User: What chemical problem does this site on a pyridoxamine 5'-phosphate oxidase N-terminal domain-containing protein pose for a 63-residue minibinder?

Target: MAIRPDDLSEAALEFMRVRHLATLTTLRADGSPHVVPVGFTWDPASGLARVITSGSSAKARHAASGRRAVLCQVDGARWLSLEGRSRVLDDPASVADAVERYTLRYRPPRVNPERVVIAIEVDRILGNV

Starting binder: MAKLSDYELDDLAEDFVAAFYLLNPKGDPALLEKLVARIKARLSPSERKTFEKYVKEYVEEFR

Predicted structure:
Amino acid sequence: MAIRPDDLSEAALEFMRVRHLATLTTLRADGSPHVVPVGFTWDPASGLARVITSGSSAKARHAASGRRAVLCQVDGARWLSLEGRSRVLDDPASVADAVERYTLRYRPPRVNPERVVIAIEVDRILGNV
Amino acid sequence: MAKLSDYELDDLAEDFVAAFYLLNPKGDPALLEKLVARIKARLSPSERKTFEKYVKEYVEEFR
Repeated sequence: MAIRPDDLSEAALEFMRVRHLATLTTLRADGSPHVVPVGFTWDPASGLARVITSGSSAKARHAASGRRAVLCQVDGARWLSLEGRSRVLDDPASVADAVERYTLRYRPPRVNPERVVIAIEVDRILGNV
Repeated sequence: MAKLSDYELDDLAEDFVAAFYLLNPKGDPALLEKLVARIKARLSPSERKTFEKYVKEYVEEFR
């Protein structure tokens, strides 16, 4: 059942607030999927999901092309899938903001001068929590 | 065996360690050591050193 990003229950928000990893699907130029595990943060105010990683990573290179991406967090019977257009932010302010949000949910990330942000403008949510 | 660049070893370590903690949230050290050893067996000595560096960094992040 599809959920609009602004209609998330408190249980769904809490599911994404507590520490848990997820999978990220990005699309290669030929449309084939690339799926890897990630941490992510959800900002209900902006409808933006953020993944931090090295700019040279496969996931970042795929997201830079603006194709759709999907985050899926699963814990037993509870799961959410966040779908939207991806883009890459590499300006220092965006990276610092994403690192701060990441550190609230997870452990502080390693020092990485090549860090970028994969931003997903989420327009569709599926799942059950 | 294919030669991996520094950024490919970074990417490999990130994905591997994130997968490990996704599947093993409590982080069994003996299992991590075994899995790291399997990957290292396919790497050259210089690649192993770089991979080990990134693995240690990502363990601190994802554990």

Advisor: The site mixes positive charges with nonpolar patches, so a binder has to accommodate both. The target's Arg19, Lys59, Arg107 and Arg110 share the surface with Leu21, Val36, Pro37 and Tyr102, and the binder meets them mainly with its first and third helices.

All structures and binding effects discussed here are inferred by computation, not observed. Each variant is compared with the incumbent, the best design so far, and its mutation is kept only if it is expected to help.

User: What does arginine in place of the binder's Glu57 do?

Advisor: It is expected to hurt badly. Glu57, on the third helix, forms a salt bridge with target Arg110. Arginine still touches that residue but probably turns attraction into repulsion. Binder Glu60 also loses its bonds to target Arg107, which gains a hydrogen bond to the backbone of binder Arg63.

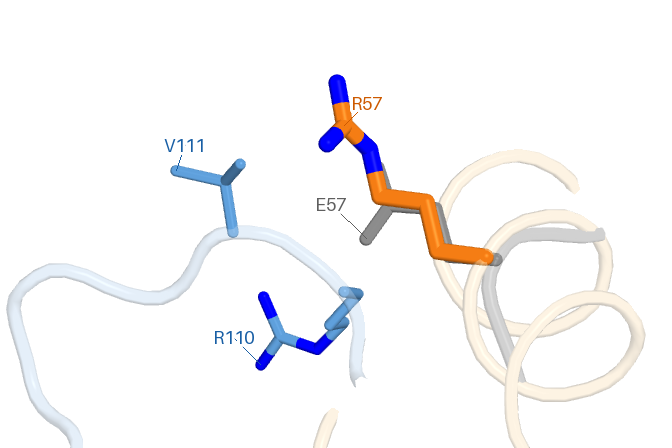
Arginine (orange) in place of Glu57 (gray), with target Arg110 and Val111 in blue. Here and below, any dashes link polar atoms that lie close in one sampled model; some don't hold up in repeat predictions, and the text doesn't count them.

User: And lysine in place of Glu61?

Advisor: This mutation is also expected to hurt greatly. On the third helix, Glu61 rests against target Tyr102 and Pro109, hydrogen bonding to Tyr102 and the backbone of Arg110. The variant cannot be placed reliably on the target, perhaps because lysine brings positive charge among arginines.

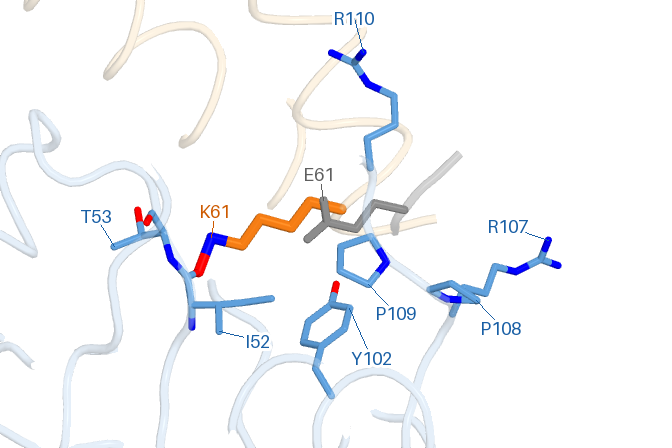
Lysine in place of Glu61, near target Tyr102, Pro109 and Arg110.

User: How about glutamine in place of Arg63?

Advisor: That is expected to hurt. The binder's terminal arginine lies against target Arg107, and its backbone hydrogen bonds to target Arg19. Glutamine keeps both contacts and removes a close pairing of like charges, so the contacts do not explain the setback.

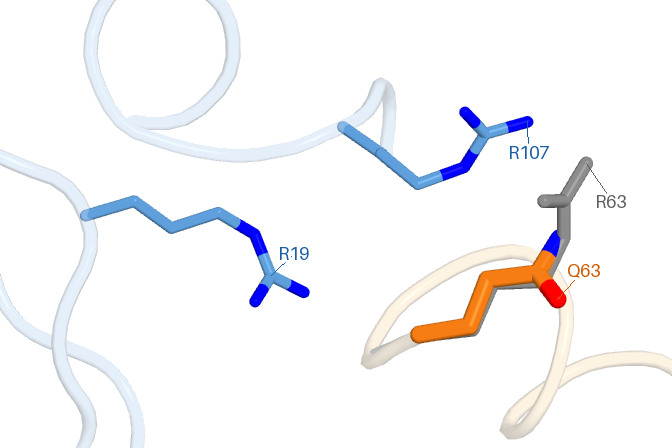
Glutamine in place of Arg63, with target Arg19 and Arg107.

User: What happens with valine in place of Asp15, on the first helix?

Advisor: The swap is expected to hurt severely. Valine preserves the contact with target Val36 but cannot form aspartate's salt bridge to target Lys59, and binder Asp11 loses its own bridge to that lysine. Nonpolar contact seems a poor substitute for charge pairing here.

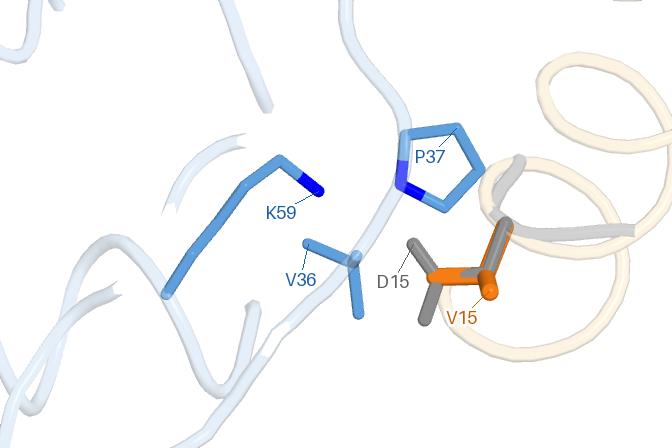
Valine in place of Asp15, beside target Val36, Pro37 and Lys59.

User: Does histidine in place of Asp10 matter?

Advisor: Little change is expected, so Asp10 stays. This first-helix aspartate hydrogen bonds to target Ser54 and forms a salt bridge with Arg110. Histidine trades those for a hydrogen bond to Arg110, which may partly compensate. Binder Asp11 also parts from target Lys59, and binder Ala19 from target Pro37, at no evident cost.

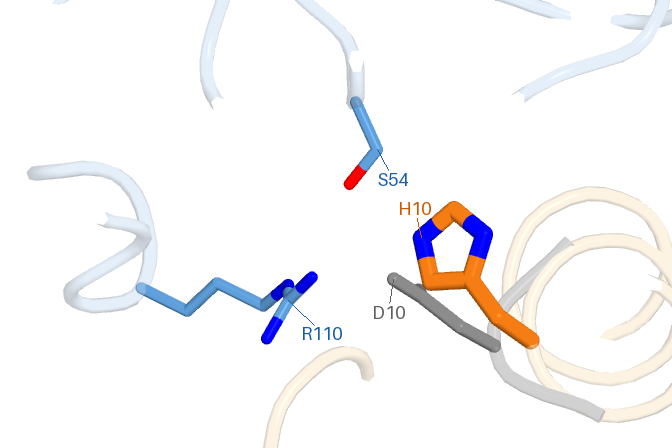
Histidine in place of Asp10, with target Ser54 and Arg110.

User: What about phenylalanine in place of Glu14?

Advisor: It is expected to hurt a great deal. From the first helix, Glu14 hydrogen bonds to target Thr53 and pairs with the charge of Lys59. The variant has no dependable bound structure, plausibly because a bulky nonpolar ring can supply neither interaction.

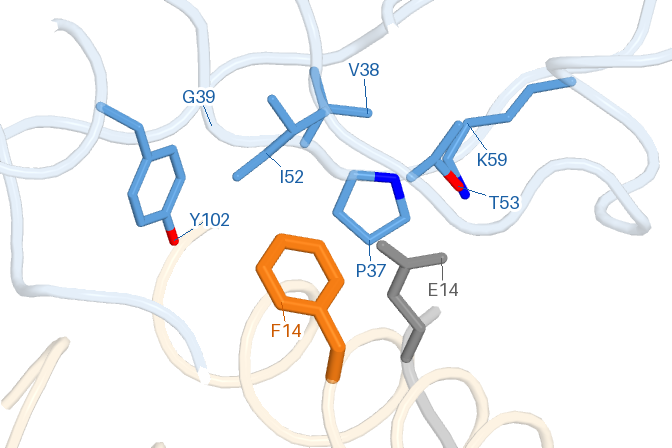
Phenylalanine in place of Glu14, near target Pro37, Thr53 and Lys59.

User: And leucine in place of the binder's Tyr21?

Advisor: Leucine is expected to hurt sharply. Tyr21, on the first helix, only grazes the target's Leu21, yet the variant's position on the target becomes uncertain. So light a contact does not explain this, though the ring might support the binder's own fold.

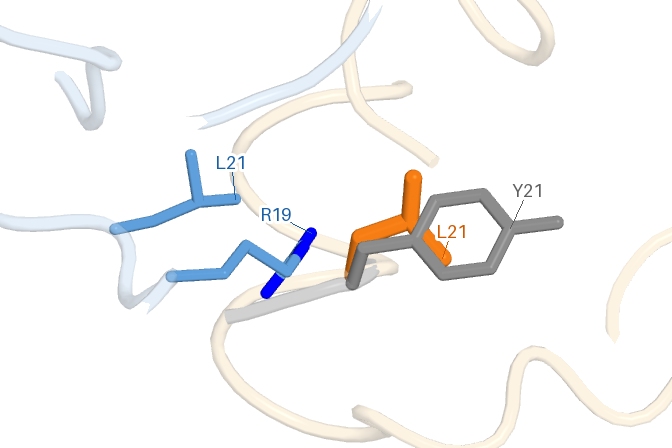
Leucine in place of binder Tyr21, with target Arg19 and Leu21.

User: How does glycine in place of Asp15 fare?

Advisor: It is expected to hurt heavily. Glycine has no side chain to reach target Val36 or Lys59, and no convincing complex emerges. It may loosen the helix too, but the missing carboxylate is the explanation it shares with valine.

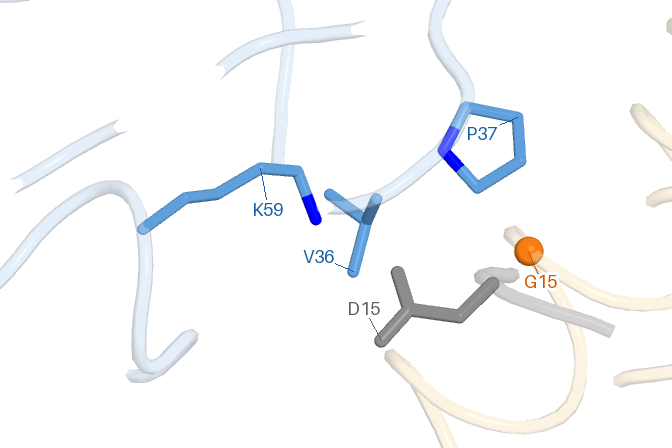
Glycine in place of Asp15, near target Val36, Pro37 and Lys59.

User: What does glutamine in place of Glu61 do?

Advisor: This mutation is expected to help, and the variant becomes the incumbent. Glutamine still lies against target Tyr102 and Pro109 and hydrogen bonds to the backbone of Arg110, while the bond to Tyr102 now comes from its own backbone. The position apparently needs a polar group of this shape more than a negative charge. Lysine's result therefore probably reflects what lysine brings, rather than the loss of the acid.

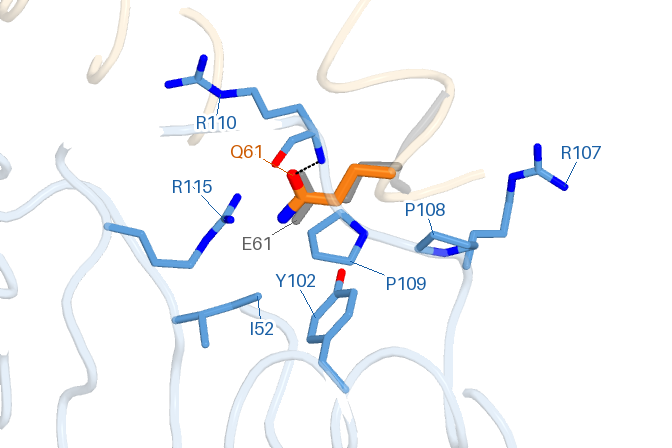
Glutamine in place of Glu61, among target Tyr102, Pro109 and Arg110.

User: With Gln61 retained, what about alanine in place of Leu22?

Advisor: Alanine is expected to hurt. Binder Leu22, on the first helix, sits against target Leu21. Alanine keeps that contact, but a lone methyl group presumably buries less nonpolar surface.

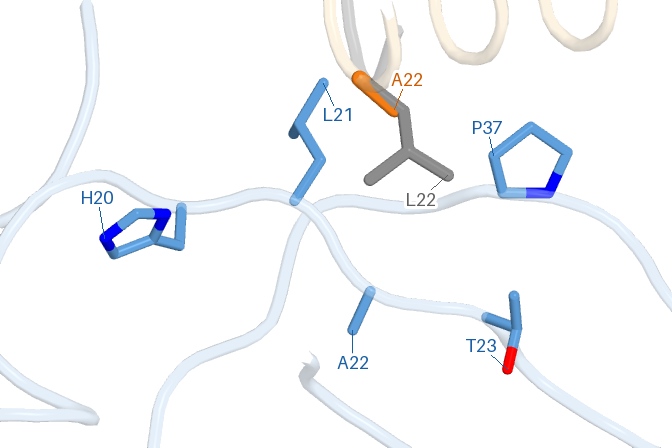
Alanine in place of binder Leu22, near target Leu21 and Pro37.

User: And lysine in place of Glu57?

Advisor: Like arginine, it is expected to hurt badly. Contact with target Arg110 survives without the salt bridge, and binder Glu60 again loses its bridge to target Arg107. Both variants suggest that positive charge is unwelcome beside Arg110.

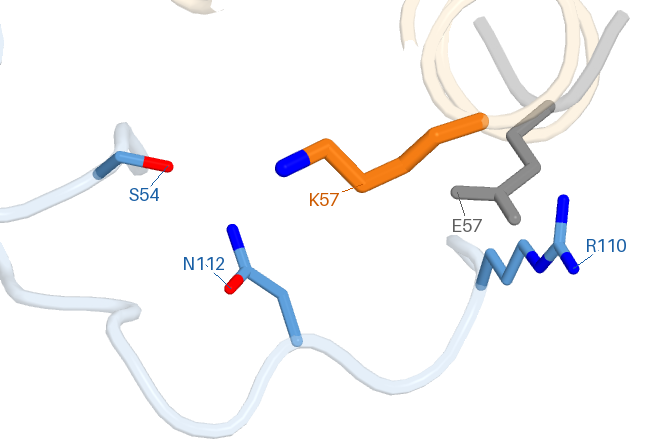
Lysine in place of Glu57, with target Ser54, Arg110 and Asn112.

User: What follows from tryptophan in place of Tyr21?

Advisor: It is expected neither to help nor to hurt, and the incumbent stands. Either ring brushes target Arg19 and Leu21. Binder Leu22 gains contact with target Pro37, while binder Glu60 loses its backbone hydrogen bond to target Arg107. A larger aromatic seems to preserve something that leucine cannot.

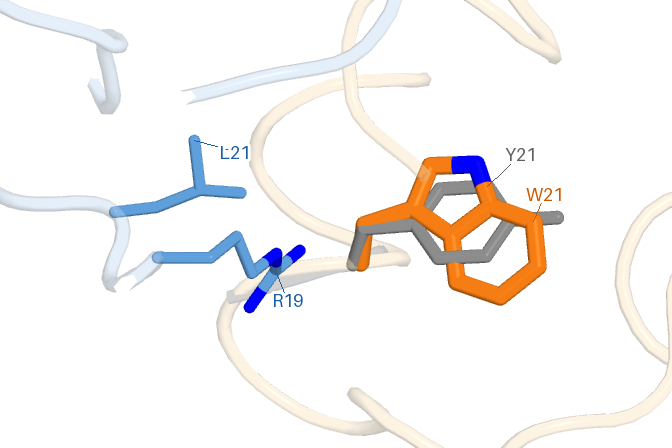
Tryptophan in place of binder Tyr21, beside target Arg19 and Leu21.

User: How about serine in place of Leu22?

Advisor: That mutation is expected to hurt. Serine still reaches target Leu21, but it is small and polar. Taken with alanine, it suggests that this patch prefers a substantial hydrophobic partner.

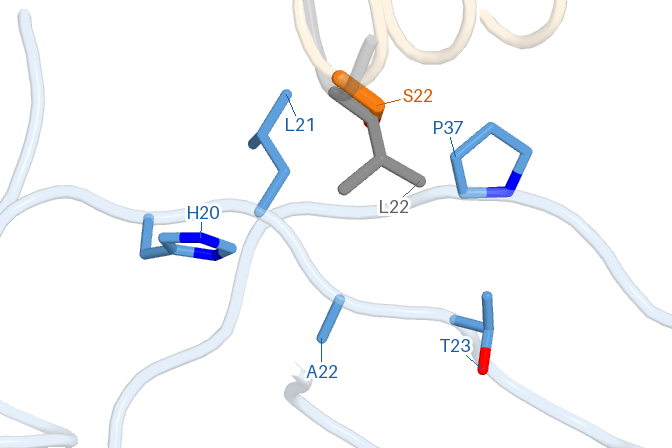
Serine in place of binder Leu22, with target Leu21 and Pro37.

User: What happens with methionine in place of Phe62?

Advisor: Methionine is expected to hurt greatly. At the end of the third helix, the residue keeps its backbone hydrogen bond to target Arg19 but loses contact with target Leu21. Binder Gln61 gains a hydrogen bond to target Tyr102, apparently too little to compensate. A flexible chain may cover the leucine less well than a broad ring.

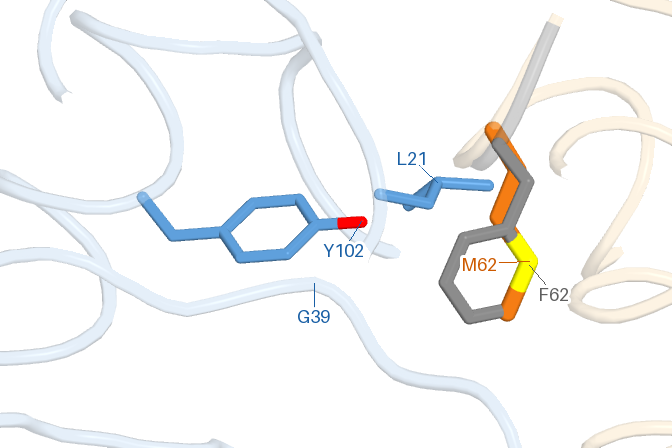
Methionine in place of Phe62, near target Leu21, Gly39 and Tyr102.

User: And glycine in place of Asp11?

Advisor: No appreciable effect is expected, so Asp11 remains. From the first helix it touches target Ser57, hydrogen bonds to the backbone of Ala58 and forms a salt bridge with Lys59, whereas glycine makes no lasting contact. Those losses do not account for the outcome, though binder Glu14 and Asp15 may be enough to satisfy the lysine.

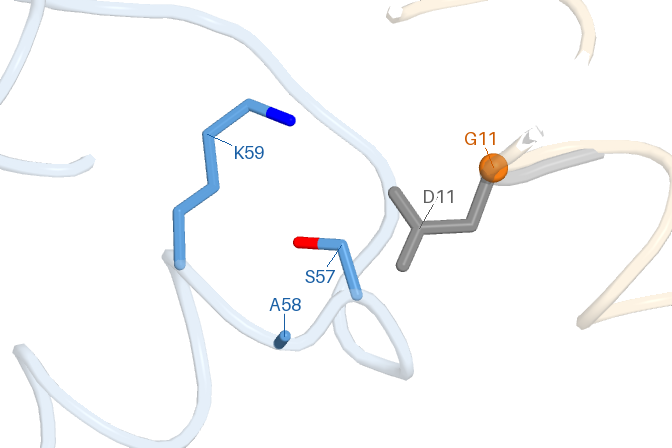
Glycine in place of Asp11, with target Ser57, Ala58 and Lys59.

User: What does phenylalanine in place of Tyr21 do?

Advisor: The expected effect is neutral, and tyrosine is retained. Phenylalanine skims target Arg19 and Leu21 just as tyrosine does. The hydroxyl looks dispensable, and the variants here together point to the aromatic ring as the useful feature.

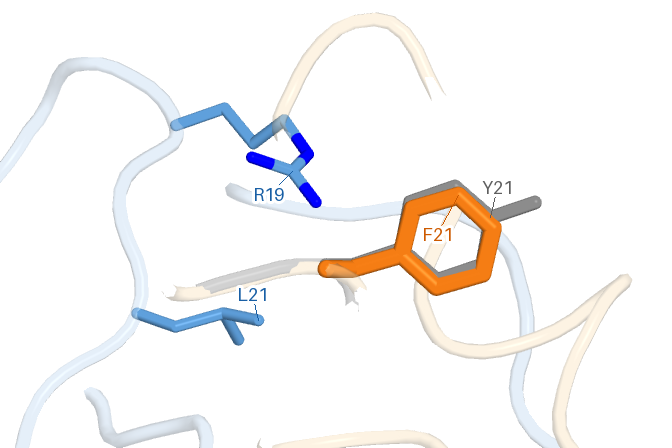
Phenylalanine in place of binder Tyr21, near target Arg19 and Leu21.

User: How does tryptophan in place of Gln61 fare?

Advisor: It is expected to hurt severely. Glutamine fits against target Tyr102, Pro109 and the backbone of Arg110, but tryptophan yields no trustworthy binding arrangement. Its rigid ring is probably too large and cannot reproduce the amide's hydrogen bonding.

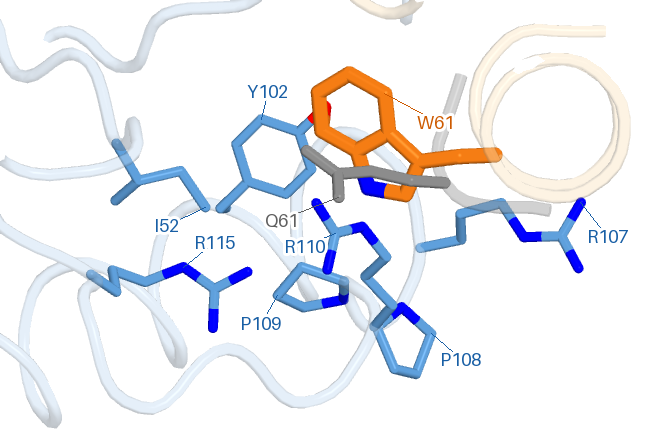
Tryptophan in place of Gln61, with target Tyr102, Pro109 and Arg110.

User: What about serine in place of Tyr7?

Advisor: Serine is expected to help, and it joins Gln61 in the incumbent. Tyr7, early in the first helix, leans on target Ser56, which serine hardly reaches. Reduced contact does not itself explain a gain, although a small polar residue might suit this polar loop better.

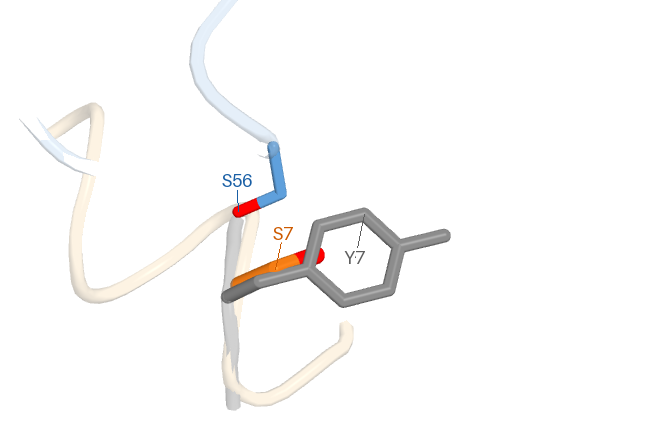
Serine in place of Tyr7, beside target Ser56.

User: Which design comes out best, and what does this target want?

Advisor: The best carries serine in place of Tyr7 and glutamine in place of Glu61. It is predicted to bind better than the starting design, and its interface is modelled with confidence.

Final binder: MAKLSDSELDDLAEDFVAAFYLLNPKGDPALLEKLVARIKARLSPSERKTFEKYVKEYVEQFR

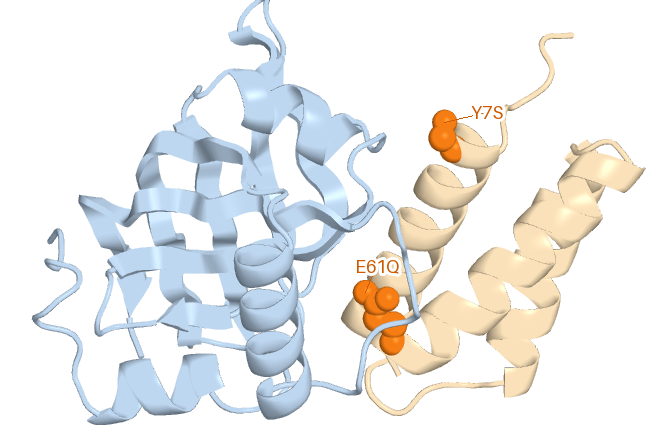
The final complex, with the target pale blue, the binder pale orange and the side chains of binder Ser7 and Gln61 as orange spheres.

The predictions favor acidic side chains at binder positions 14 and 15, facing target Lys59, and at 57, facing target Arg110. Not every salt bridge counts equally, since binder Asp10 and Asp11 each tolerate the one replacement tried. Around target Leu21, the predictions favor hydrophobic bulk, with leucine at binder position 22 and phenylalanine at 62. They also favor an aromatic ring at binder position 21, despite its light contact.

At binder position 61, a neutral amide is expected to suit target Tyr102 and the Arg110 backbone best. Serine is preferred to tyrosine at 7, and arginine to glutamine at 63, for reasons the contacts leave open. The choices to avoid, on these predictions, are positive charge at 57, lysine or tryptophan at 61, loss of the acid at 14 or 15, small side chains at 22, and removal of the ring at 21 or 62.